User: The target is an AAA family ATPase from Gammaproteobacteria.

Target sequence: MAKIILICGLPGSGKSTLAHELATILKLPLFSKDRLEASVVESGLATVDNLNGVGYFLLKNLIDECEKTQQTVIVDFVADKNRVLQFWPSLVSKEVIPIECVCSDTNEHRRRIETRNRNISGWYELTWSDVELAINKYIPLFAERLTLDSLESIEFNTKLALDYVLLRM

Starting minibinder: NDDDDDDDDENSESGRERRALKILYKLAKIYDLKEEPEIYEIFSDIASDYGVDLDKDGNFFDKETGEELEEEDFN

Modelled complex:
């Protein structure tokens, strides 16, 4: 049965770096909610202020289609429990392999957010104030999950993530 | 491979390990492990945890017997 490898966590926690490493090594498709939403903004159909959860609808459709062809995928997004239950409640009943990225040093987390430039046309970079609000509200979707601290090297975390995924695929 | 696995459930620990090794075997054939030392180290460490030695030519060996393993040995 097809699996969903979910790389979740707050902005600036190292999700996209780990997701890219895993996708490369495992030769699997990678879908990033932020990249999908940025494409909607780049097209001129929306601005960052009026996305209305469009990334959830796009992800859900992509994942549902991959499921029909038994394609395992990697998905990269915050995956806040309340937001997932609002927009994509069926995700909780799918075959998910959840990996959470955290940044356990608040000063380093802030530094990452304040220096981040992803060079996405029409897209904005979050402020630390935006992330602080998210910290206070964020609840991981799945209680049982692998948690990886992005203060560790990407090599160390990739090995742990790969082992976790291989045993569950 | 003459080893009997007393646990026939594919969702058992040993069943999950065989499945992981089968995936790893297929991945290792895609890479040139002599030219990809970081990939080799990751794959070799994982295989070693499951009782399998991996060399830089992509060959898999049972750690206890030294026998070379093929993909079918992980079914």
């Amino acid at each position: 049965m097809a699996k969903i490898i979910l790389i979740c966590g707050l902005p600036g926690s190292g999700k996209s770096t780990l997701a890219h490493e895993l996708a490369t090594i495992l030769k699997l498709p990678l879908f990033s909610k932020d990249r999908l939403e940025a494409s909607v903004v780049e097209s001129g159909l929306a601005t960052v202020d009026n996305l209305n959860g469009v990334g959830y609808f796009l992800l859900k459709n992509l994942i549902d289609e991959c499921e029909k062809t038994q394609q395992t995928v990697i998905v990269d997004f915050v995956a806040d429990k309340n937001r997932v239950l609002q927009f994509w409640p069926s995700l909780v009943s799918k075959e998910v392999i959840p990996i959470e990225c955290v940044c356990s040093d608040t000063n380093e987390h802030r530094r990452r957010i304040e220096t981040r430039n992803r060079n996405i046309s029409g897209w904005y970079e979050l402020t630390w104030s935006d992330v602080e609000l998210a910290i206070n509200k964020y609840i991981p979707l799945f209680a049982e999950r692998l948690t990886l601290d992005s203060l560790e090297s990407i090599e160390f975390n990739t090995k742990l993530a790969l082992d976790y995924v291989l045993l569950r695929m | 491979n003459d080893d009997d696995d007393d646990d026939d459930d594919e969702n058992s620990e040993s069943g999950r390990e065989r499945r992981a090794l089968k995936i790893l075997y297929k991945l290792a054939k895609i890479y040139d492990l002599k030219e990809e030392p970081e990939i080799y180290e990751i794959f070799s460490d994982i295989a070693s945890d499951y009782g399998v030695d991996l060399d830089k030519d992509g060959n898999f060996f049972d750690k206890e017997t030294g026998e070379e393993l093929e993909e079918e040995d992980f079914n």

Expert: All structures and binding changes here come from computational prediction, not measurement.

User: The first mutant changes the binder from E to K at position 17. E17, in helix 1, only grazes target L167. What happens?

Expert: The edit is expected to enhance affinity, so this mutant becomes the template, the best design so far, on which further edits are made. K17 also just grazes L167, so the contacts don't explain the gain.

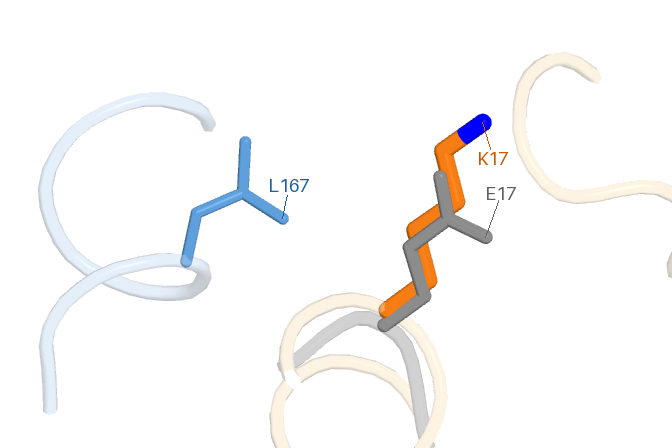
E to K at position 17 near target L167, with the old side chain gray, the new one orange and target residues blue. In every panel, a dashed line is a polar contact in that particular model; the discussion ignores those that don't recur across predictions.

User: What about A to M at position 20? A20, in helix 1, rests against target L166 and L167.

Expert: That gives a large predicted loss, and A20 stays. M20 meets the same leucines, and binder D49 gains a salt bridge with target K159, but binder F43 loses target L162, and binder I46 loses target D163 and L166. The longer side chain probably props the surfaces apart.

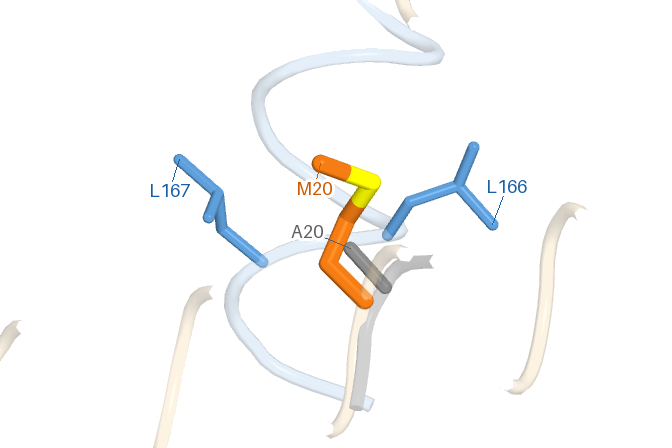
A to M at position 20, with target L166 and L167.

User: And Y to K at position 50? Y50, in helix 2, hydrogen-bonds to target D163 and lies against L167.

Expert: This is computed to be favorable and becomes the template. K50 forms a salt bridge with D163 and still contacts L167, so charge pairing is the likely benefit. Binder L24 also settles against target L166, while binder I46 trades L166 for K159 and binder I23 loses target M169.

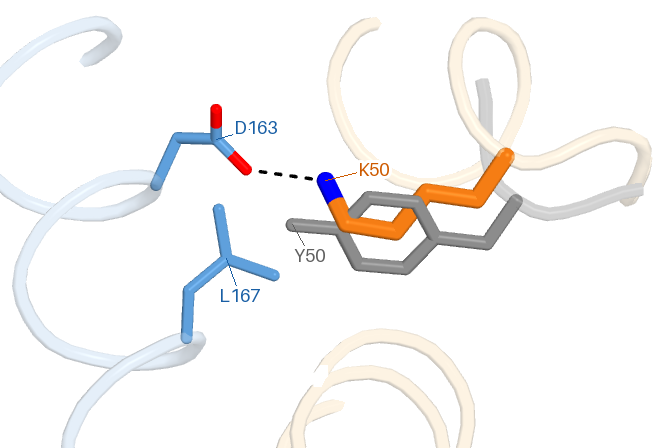
Y to K at position 50, with target D163 and L167.

User: Next is K to P at position 17, where the lysine lightly brushes target L167.

Expert: Proline is expected to reduce affinity, so K17 remains. P17 brushes L167 too, but binder L24 loses target L166. Proline lacks a backbone NH and may disturb helix 1.

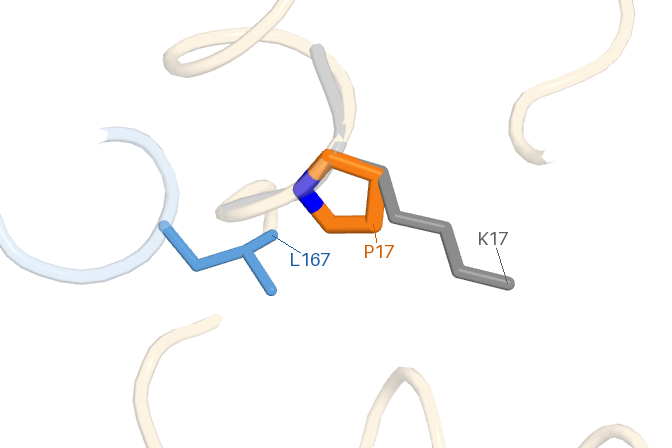
K to P at position 17, with target L167.

User: How about I to R at position 46? I46, in helix 2, sits against target K159, L162 and D163.

Expert: The predicted loss is large, and the template is unchanged. The binder adopts a different pose, with R46 touching target I25 and K27, hydrogen-bonding to the I25 backbone and lying near K27's like charge. A long, charged side chain probably cannot fit the site beside L162.

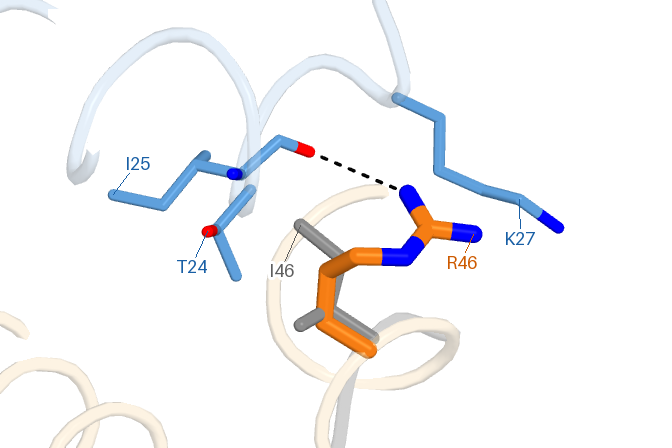
I to R at position 46, with the old binder laid onto the new pose and target T24, I25 and K27 drawn.

User: What does L to V at position 24 do? L24, in helix 1, leans on target L166.

Expert: It is computed to be strongly unfavorable, so L24 stays. The shorter valine hardly reaches L166, which likely loosens the fit. Binder I23 regains target M169 and binder I46 regains L166, but I46 loses target K159 and D163, and binder F43 loses target L162.

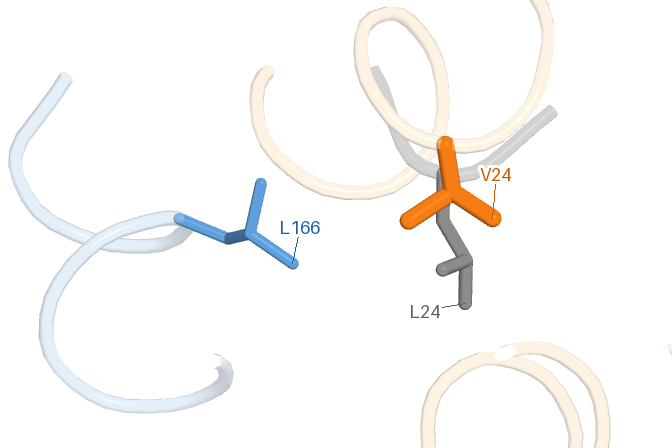
L to V at position 24, with target L166.

User: Now I to R at position 23. I23, in helix 1, also contacts target L166.

Expert: A predicted gain makes this the new template. R23 lies along target L166 and M169 and hydrogen-bonds to their backbones, while binder L27 and Y31 gain side-chain contact with target I25. Binder R16 eases off target L167. Arginine likely suits the end of this target helix, where backbone carbonyls can accept hydrogen bonds.

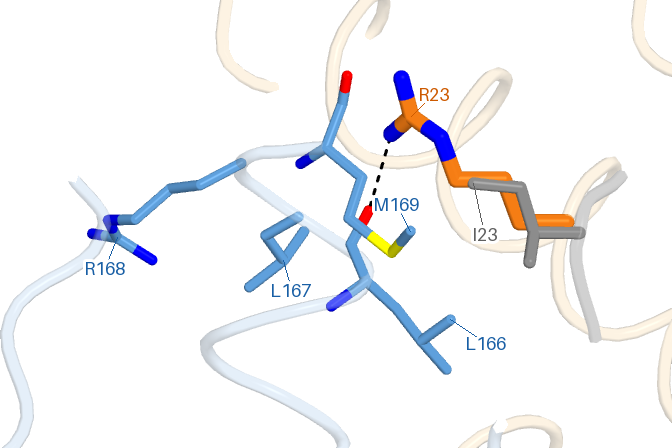
I to R at position 23, with target L166, L167, R168 and M169.

User: What about E to D at position 38? E38, in helix 2, sits near the like charge of target E155.

Expert: Predicted affinity is essentially unchanged, and E38 is kept. D38 has no stable contact with the target, which suggests that the repulsion costs little.

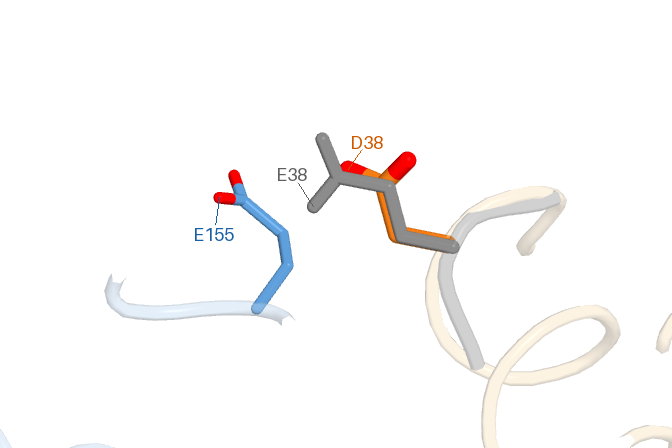
E to D at position 38, with target E155.

User: And R to L at position 23? The arginine touches target L166 and M169 and hydrogen-bonds to their backbones.

Expert: Leucine is expected to reduce affinity sharply, so R23 stays. The mutant cannot be placed reliably on the target, leaving its contacts unknown. Losing the hydrogen bonds may contribute, though the earlier isoleucine lacks them too and still docks, so shape may also matter.

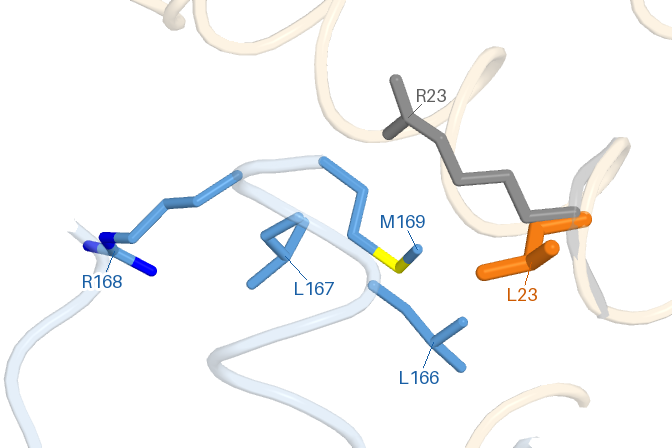
R to L at position 23, with the mutant laid onto the earlier design's pose and target L166, L167, R168 and M169 drawn.

User: Next is D to E at position 45. D45, in helix 2, lies against target K159 and forms a salt bridge with it.

Expert: The edit is computed to be about neutral and is not carried forward. E45 keeps both interactions, probably because the flexible lysine accommodates either length.

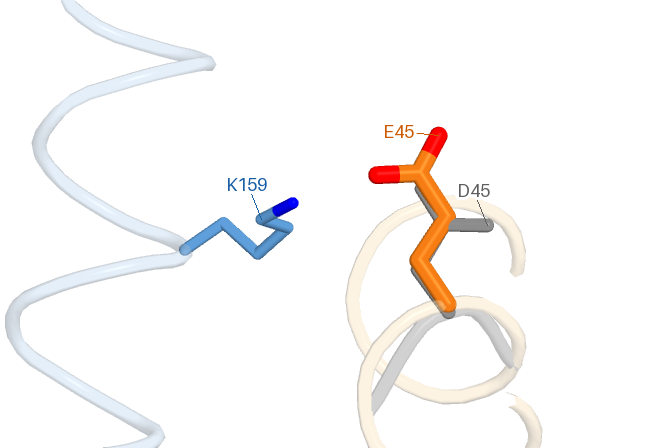
D to E at position 45, with target K159.

User: What happens with K to Y at position 50? K50 has a salt bridge with target D163 and touches L167.

Expert: This reversal brings a large predicted loss, and K50 remains. Y50 still touches L167 but offers D163 only an uncharged hydrogen bond, and binder L27 and Y31 lose their packing against target I25. Both directions of the swap point to the value of the charge pair.

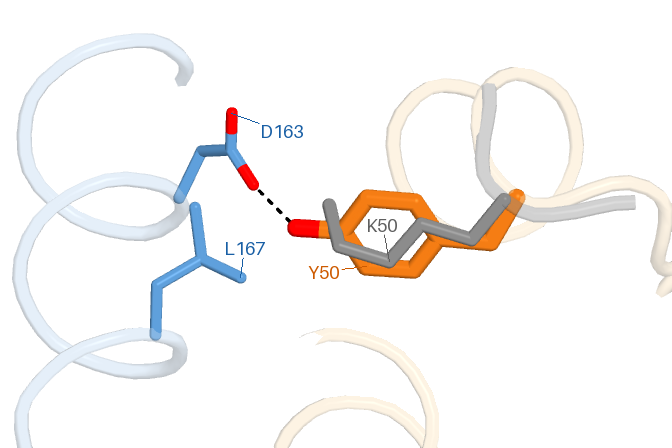
K to Y at position 50, with target D163 and L167.

User: How about D to S at position 45, where the aspartate pairs with target K159?

Expert: Little change in affinity is expected, and the template keeps D45. S45 touches K159 and hydrogen-bonds to it, so the salt bridge appears dispensable.

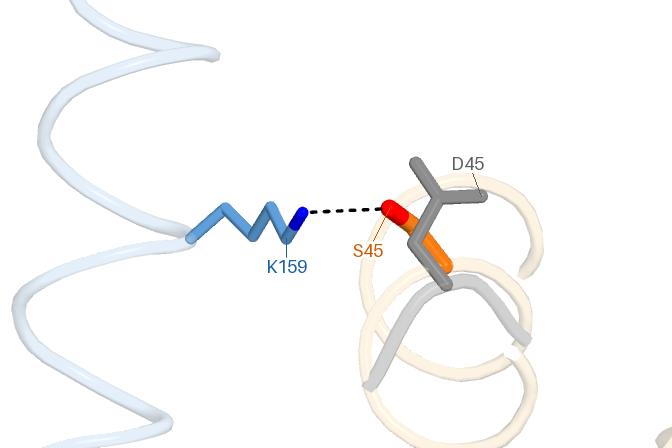
D to S at position 45, with target K159.

User: And I to L at position 46? The isoleucine contacts target K159, L162 and D163.

Expert: That is computed to be unfavorable, so I46 stays. L46 keeps L162 and D163 but loses K159, and binder L24 comes off target L166. As leucine is the same size and also nonpolar, isoleucine's branching probably fits better.

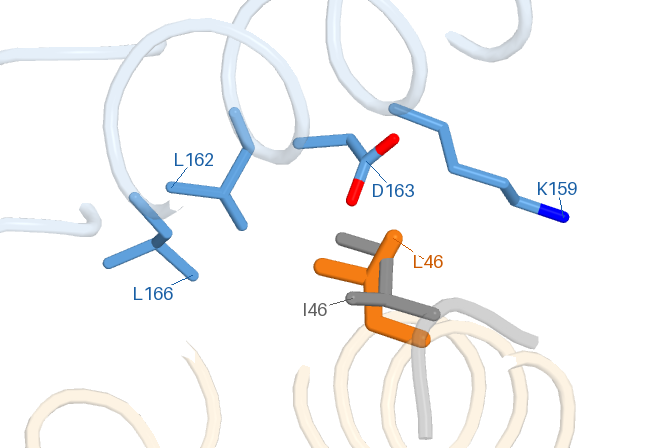
I to L at position 46, with target K159, L162, D163 and L166.

User: What does L to V at position 24 do with R23 present? L24 still rests on target L166.

Expert: Again there is a large predicted loss, and L24 is retained. V24 scarcely meets L166. Binder R16 moves against target L167, but binder R23 loses its backbone hydrogen bonds and binder L27 loses target I25. Leucine's reach seems to keep its neighbors seated.

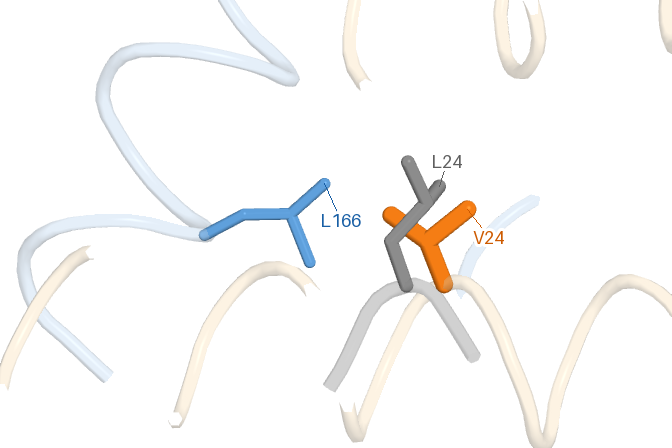
L to V at position 24, with target L166.

User: Next is R to A at position 16. R16, in helix 1, only skims target L167.

Expert: Predicted affinity hardly moves, so the template stands. A16 skims L167 as well, suggesting that this side chain contributes little.

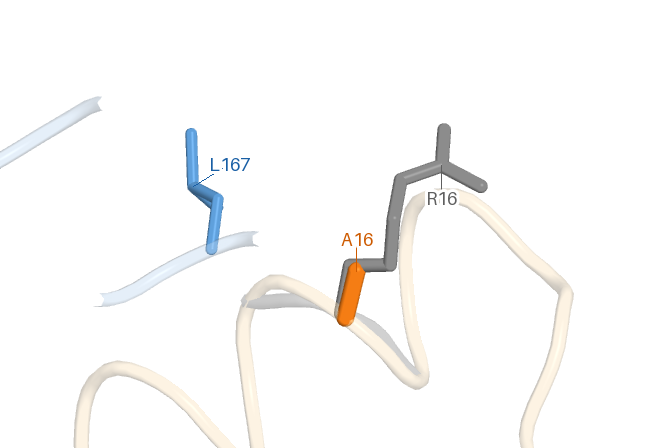
R to A at position 16, with target L167.

User: What about A to L at position 47? A47, in helix 2, makes no lasting contact with the target.

Expert: The edit is expected to reduce affinity, and A47 stays. L47 makes no lasting contact either. Binder R16 gains target L167, but binder R23 loses its hydrogen bond to the target L166 backbone, and binder L27 loses target I25. The added bulk may act indirectly by shifting the binder's helices.

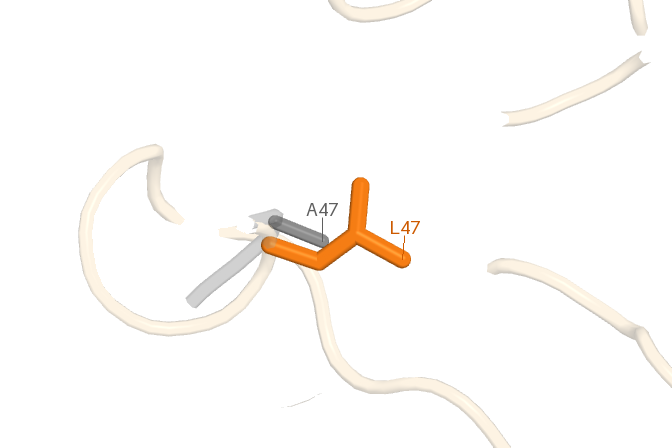
A to L at position 47, with no target residue close enough to be drawn.

User: Which design is best overall, and what does this target want from a binder?

Expert: The best carries E to K at position 17, Y to K at position 50 and I to R at position 23. It shows a large predicted gain over the start, with a confidently modelled interface.

Final sequence: NDDDDDDDDENSESGRKRRALKRLYKLAKIYDLKEEPEIYEIFSDIASDKGVDLDKDGNFFDKETGEELEEEDFN

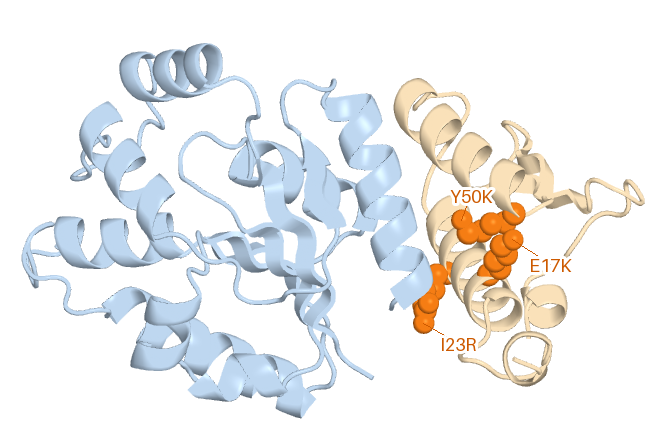
The whole final complex, with the target pale blue, the binder pale orange and side chains that differ from the start as orange spheres.

The predictions favor a snug nonpolar center with positive residues at its edges. On the binder, that means a small A20 against target L166 and L167, a leucine at 24 to reach L166, and an isoleucine at 46 against target K159, L162 and D163. Binder K50 pairs with D163, and binder R23 hydrogen-bonds to the backbone of target L166 and M169. Lysine is also preferred at 17, for unclear reasons.

Binder L27, Y31, I39 and F43 gather around target I25, and binder I42 touches target K159, though no mutant tests these positions. Binder positions 16, 38 and 45 tolerate the edits tried.

The predictions argue against extra bulk at binder positions 20 and 47, valine at 24, arginine or leucine at 46, leucine at 23, tyrosine at 50 and proline at 17.